Substitutions in a minibinder against a Dialister HNH endonuclease

The target was an HNH endonuclease from Dialister, or possibly one domain of it.

Target sequence: MWRFKLSKNNYEKLKALVRDREGYISRAREYFNIIGELPPAYGGQIHHVEWRSHGGGDREDNLILLSFQLHDRVHSASRKERKELEAKFLSYLSCGEVEKWRSEHREELEALYRVAEEEMEKKKRNGCLPKKPKWAAF

Its site comprised a helical stretch from E12 to D20, loop residues Y24 and Y42 to G44, strand residue Q45, and a helical patch containing F68, Q69 and D72. The binder had 69 residues and faced this site with two helices.

Starting binder sequence: MSKEERRKAAILITLLKINKVLDKYQATSRKKYYNKSDKKYRAKLNKIIKKLEAKLDKLFARLNRLRAQ

Computed backbone of the complex, before any changes:
Amino acid sequence: MWRFKLSKNNYEKLKALVRDREGYISRAREYFNIIGELPPAYGGQIHHVEWRSHGGGDREDNLILLSFQLHDRVHSASRKERKELEAKFLSYLSCGEVEKWRSEHREELEALYRVAEEEMEKKKRNGCLPKKPKWAAF
Amino acid sequence: MSKEERRKAAILITLLKINKVLDKYQATSRKKYYNKSDKKYRAKLNKIIKKLEAKLDKLFARLNRLRAQ
């Protein structure tokens, strides 16, 4: 399955920026008061809200910092619970604080995404879509 | 390269170093969390965690200095 994918080096840079955005804590836990976990250890791990295996891209609007406890819970949850958590994570990622951060880091993010955007456009031109036959009038 | 461009590059390098230390910190913390009864192993992991915390303190101090310029 195709997905918006960064190089290893650019993905490491994006992870570092996202951790800094989050203040190095699990924002999803704090933002939604998701209870029943032990307090997160310092750091956590970067999680793709839309999973990579489902086509989720390497973008700041799809990345969140989760404690390992919350990360493990997401991966063991029922489909229903996972979708409920996913909706909460996406709501956080579109909040005003995150939007302000995104605006402040626009140049850095654009630089990270440039190559992946060029590859996406190249795939569109090179047959990701059926070619229209010459005899077709539409 | 301008002074501001050097500062921004130094910030990014520092963030990347913090990111690498935090990957190890969270993996070590996870091992400790899932091995509650093994006192010897937990003591070993605690030594690693304290070493990583010391590295993070220095890196965050550097980051704060760079951002205050």

All structures and changes in binding described here were computed, not measured. Each design was made from the best so far, the incumbent, and compared with it. Substitutions always refer to the binder.

1. Applied to this binder, Y33D was predicted to be highly detrimental to binding. In the first helix, tyrosine had rested against target F68 and Q69. Aspartate made no lasting contact, and binder Y34 lost its hydrogen bond to target D72. A short, charged side chain was probably a poor replacement for a ring beside phenylalanine. The starting design remained the incumbent.

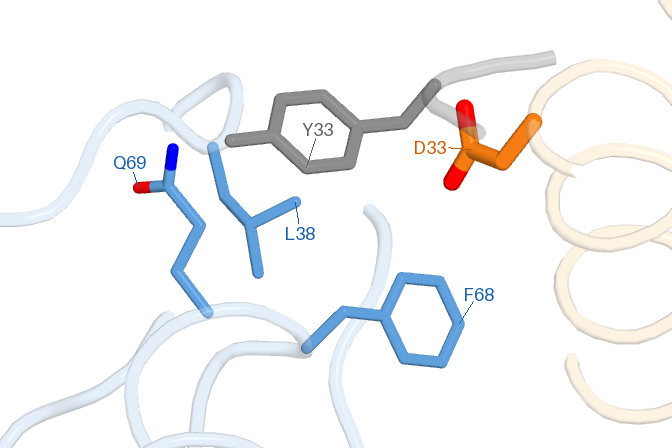
Y33D near target L38, F68 and Q69, with the old side chain gray, the new one orange and target residues blue. Throughout, dashed lines are the polar contacts of just the one model drawn; the text follows the consensus of the predictions, so the two can differ.

2. For L63D, the model expected binding to fall sharply. This second-helix leucine had only grazed target D20 and Y24, yet with aspartate the binder could not be placed reliably. A charge near D20, or weaker hydrophobic packing within the binder, may have been responsible. Leucine was retained.

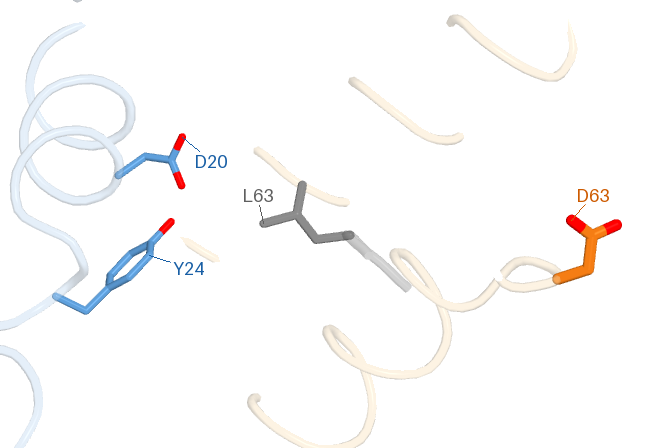
L63D, laid onto the earlier design's pose, with target D20 and Y24.

3. Consider L63V. Relative to the incumbent, predicted affinity was lowered. Valine had no persistent target contact. Elsewhere, binder N19 and Y25 gained hydrogen bonds to the target backbone, but binder L15 lost its contact with target D20. Both results at position 63 suggested that leucine's length and hydrophobicity supported the surrounding interface, and it was kept.

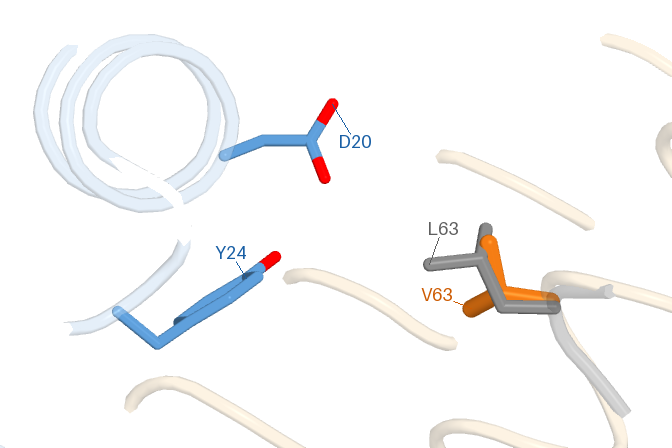
L63V beside target D20 and Y24.

4. With F60Y, the computed affinity fell steeply. From the second helix, phenylalanine had touched target Y24 and Y42, whereas tyrosine reached only Y42. The added hydroxyl may have been hard to accommodate among these rings, displacing the side chain from Y24. The substitution was discarded.

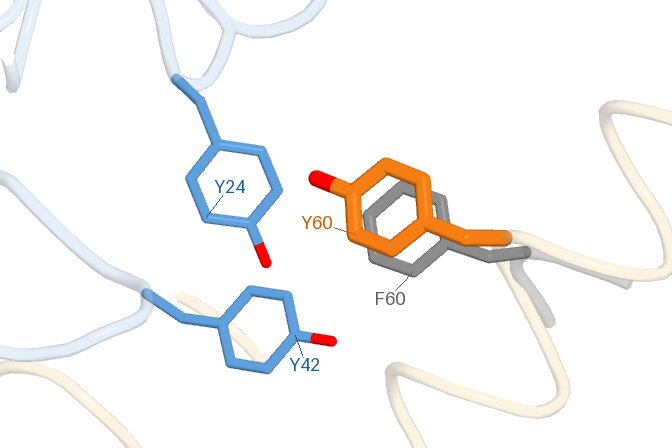
F60Y beside target Y24 and Y42.

5. For predicted binding, R30Q was essentially inconsequential. The first-helix arginine had lain against target F68 and formed a salt bridge with target D72. Glutamine preserved only the F68 contact, implying that the bridge contributed little, as is common for exposed ion pairs. The incumbent stood.

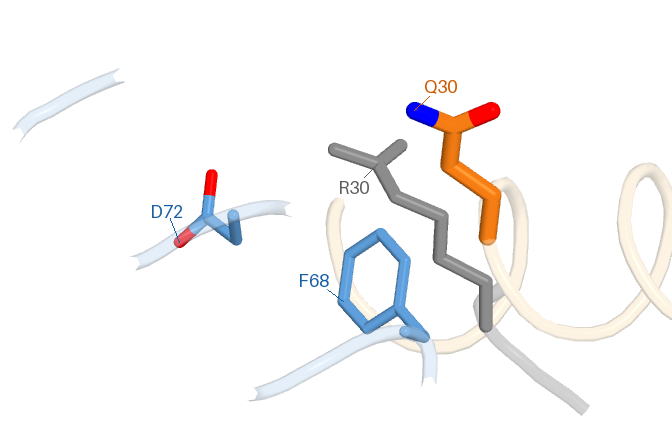
R30Q beside target F68 and D72.

6. Applied to the binder's first helix, N19S was predicted to be beneficial. Asparagine had hydrogen-bonded to target E12 and R19 and touched target K15 and A16. Serine kept just the A16 contact and hydrogen bonding to R19, while binder L16 gained contact with target A16. The smaller side chain may have let the helices fit together more comfortably despite fewer interactions of its own. This design became the incumbent.

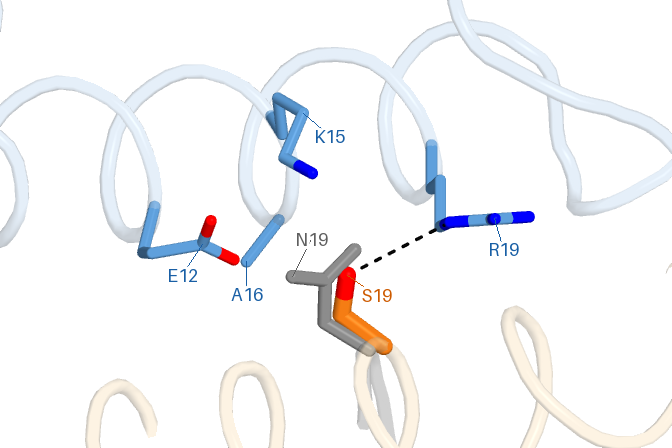
N19S among target E12, K15, A16 and R19.

7. For L22P, the model expected a large drop in binding. Leucine had contacted target R19 and Y24. Proline touched only R19, and binder S19 lost its hydrogen bond to that arginine. Proline lacks the backbone amide hydrogen that a helix needs, so distortion of the first helix probably compounded the lost packing. Leucine stayed.

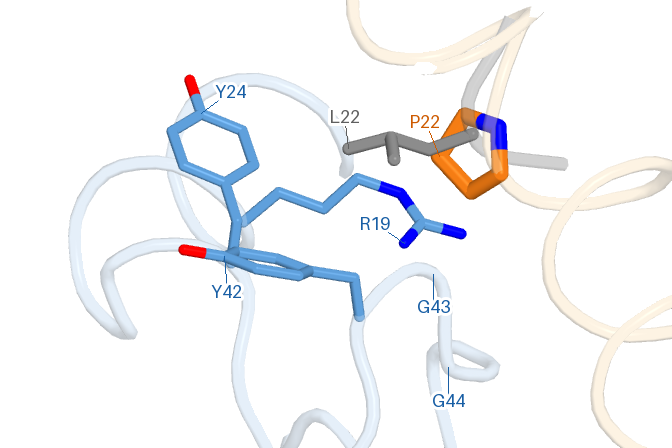
L22P with target R19, Y24, Y42, G43 and G44.

8. Consider R67Y, near the end of the second helix. Modelled affinity was neither appreciably raised nor lowered. Arginine's salt bridge with target D20 gave way to a hydrogen bond from tyrosine, suggesting that a neutral donor served about as well as a positive charge. The substitution was not carried forward.

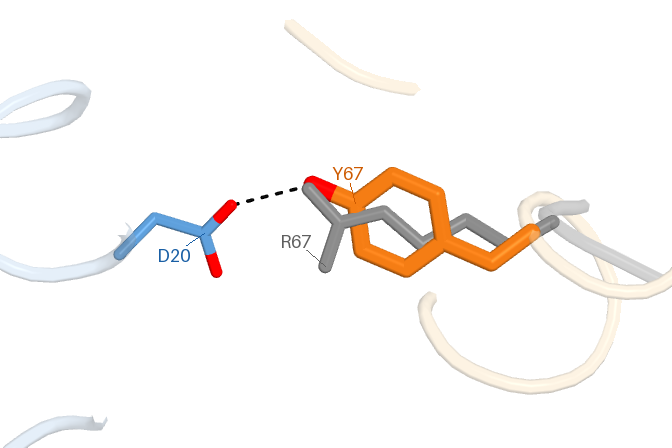
R67Y beside target D20.

9. With L56Y, predicted affinity fell greatly. In the incumbent this second-helix leucine had no stable target contact, although it had touched target Y42 in the starting design. The tyrosine variant yielded no trustworthy arrangement of the complex, so contacts could not explain the loss. Crowding by the larger ring was one possibility. Leucine was retained.

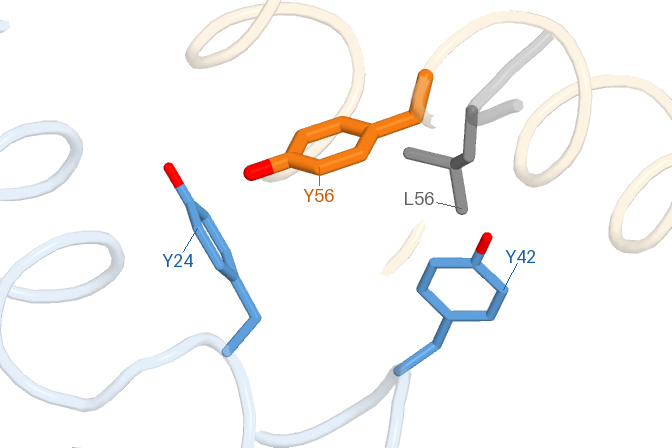
L56Y, superimposed on the earlier design's pose, with target Y24 and Y42.

10. For predicted binding, I18F was very harmful. The first-helix isoleucine had sat against target Y24, and phenylalanine reached both Y24 and Y42. Binder Q26, however, exchanged a hydrogen bond to target Q45 for one to the backbone of target G44. The ring may have shifted the helix, offsetting any benefit of broader contact. The design was rejected.

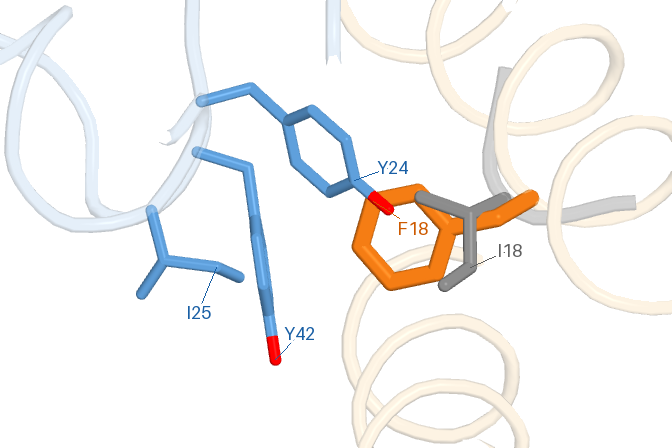
I18F near target Y24, I25 and Y42.

11. Applied to the second helix, E53D was predicted to be neutral for binding. Neither glutamate nor aspartate engaged the target consistently, so shortening the side chain while preserving its charge apparently disturbed little. The incumbent was unchanged.

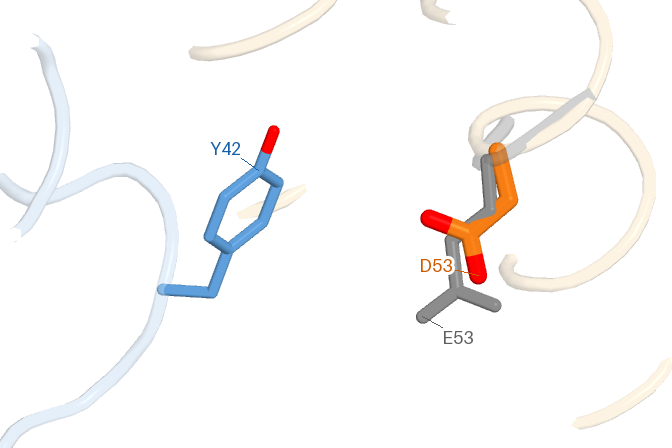
E53D with target Y42.

12. For L12Y, the model expected binding to hold. Early in the first helix, leucine had contacted target K13, and tyrosine added target L17. This end of the interface seemed to have room for a ring without rewarding it. Leucine was kept.

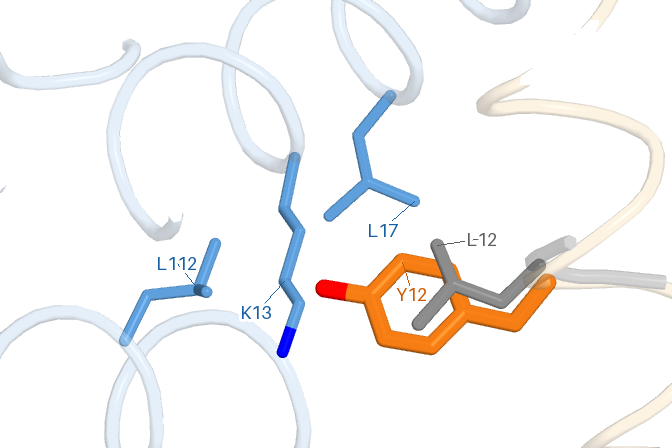
L12Y near target K13, L17 and L112.

13. Consider S19L. Relative to the incumbent, predicted affinity was greatly lowered. Leucine spread across target E12, K15, A16 and R19, but could not supply serine's hydrogen bond to R19. A bulky nonpolar group probably suited this confined, charged spot poorly, consistent with the earlier gain from shrinking asparagine. Serine remained.

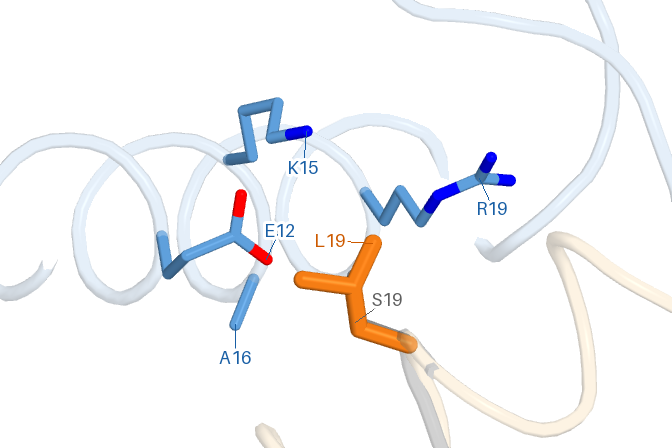
S19L among target E12, K15, A16 and R19.

14. With R30N, the computed affinity stayed about where it was. Like glutamine, asparagine maintained contact with target F68 and gave up the salt bridge to target D72. This strengthened the inference that binder position 30 did not need a charge. The incumbent kept its arginine.

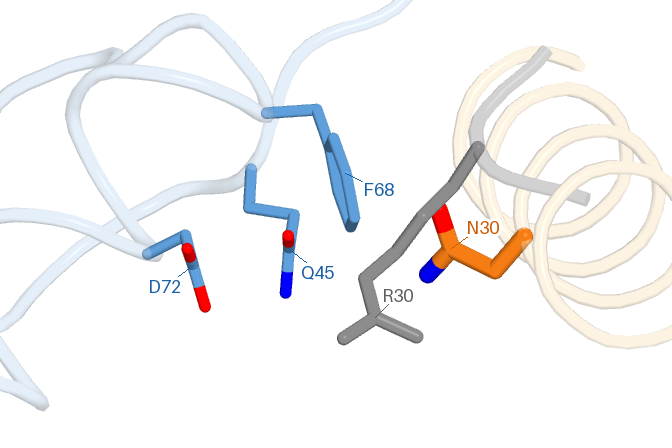
R30N near target Q45, F68 and D72.

15. For predicted binding, S19K was severely harmful. Serine had fitted against target A16 and hydrogen-bonded to target R19, whereas the lysine variant had no dependable placement. Its length again pointed to crowding, possibly worsened by repulsion from target K15 and R19. Serine was retained.

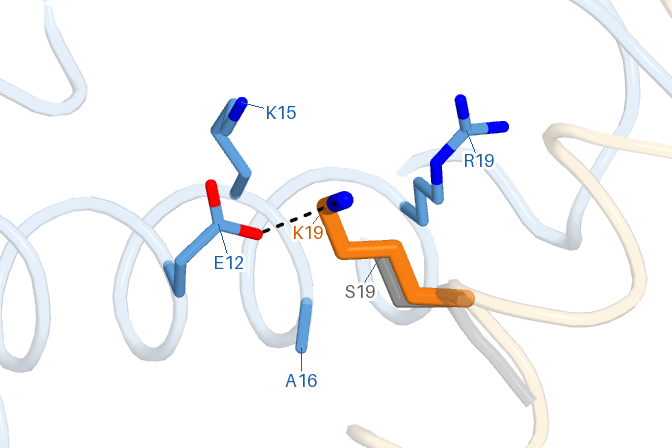
S19K with target E12, K15, A16 and R19.

16. Applied to this binder, L15D was predicted to be strongly detrimental. The first-helix leucine had rested on target D20. Aspartate gained hydrogen bonding to target Y24 but brought its negative charge close to that of D20. Repulsion and the loss of nonpolar surface probably outweighed the new bonding, and the design was set aside.

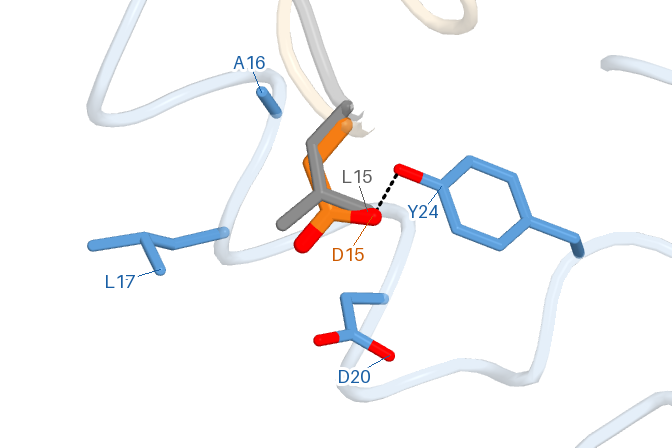
L15D near target A16, L17, D20 and Y24.

17. For I18L, the model expected binding to fall markedly. Isoleucine had contacted target Y24, but with its isomer the complex could not be modelled with confidence. Together with I18F, this suggested that hydrophobicity was insufficient and that isoleucine's shape, branched next to the backbone, mattered. Isoleucine stayed.

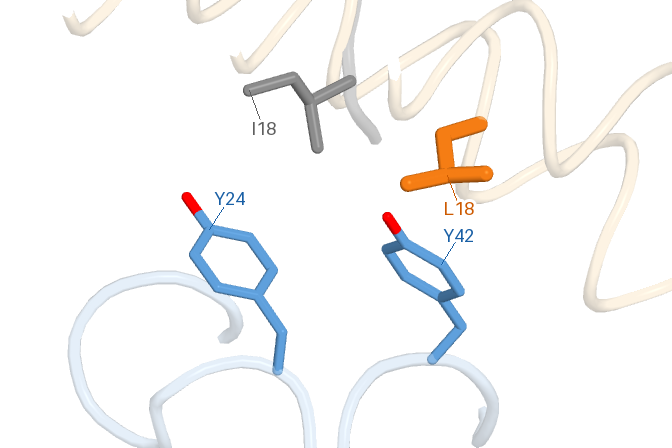
I18L, laid onto the earlier design's pose, with target Y24 and Y42.

18. Consider L16V, in the first helix. Relative to the incumbent, predicted affinity was raised. Leucine had touched target E12, K13 and A16, and valine kept E12 and K13. Binder L12 now reached target L17, and binder K20 met target E12. The shorter side chain may have allowed its neighbours to settle closer. This design became the incumbent.

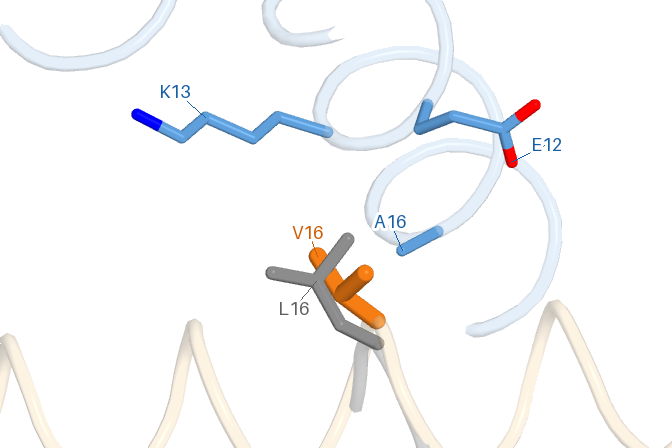
L16V beside target E12, K13 and A16.

The best design overall carried N19S+L16V. It was predicted to bind far better than the starting design, and its interface was modelled with confidence.

Final binder sequence: MSKEERRKAAILITLVKISKVLDKYQATSRKKYYNKSDKKYRAKLNKIIKKLEAKLDKLFARLNRLRAQ

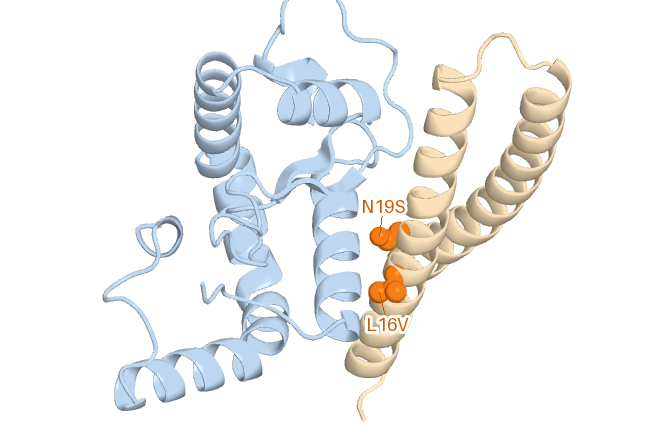
The whole final complex, with the target pale blue, the binder pale orange and the side chains that differ from the start as orange spheres.

Against this target, the predictions favored compact side chains facing its E12 to D20 helix: valine at binder position 16, and a small polar serine at 19 that could hydrogen-bond to target R19. Around target D20 and Y24 they favored closely fitted nonpolar binder residues, namely L15, I18, L22 and F60, apparently supported by L56 and L63. Binder Y33 supplied a ring against target F68. Binder D23 formed salt bridges with target K15 and R19, and binder Y25, Q26 and Y34 completed the surface, but none of these was varied.

Binder positions 12, 30, 53 and 67 tolerated the substitutions tried, including loss of the salt bridges at 30 and 67. The predictions argued against aspartate at binder positions 15, 33 and 63, proline at 22, leucine or lysine at 19, and changes of size or shape at 18, 56, 60 and 63. Overall, they favored a close fit over additional contacts.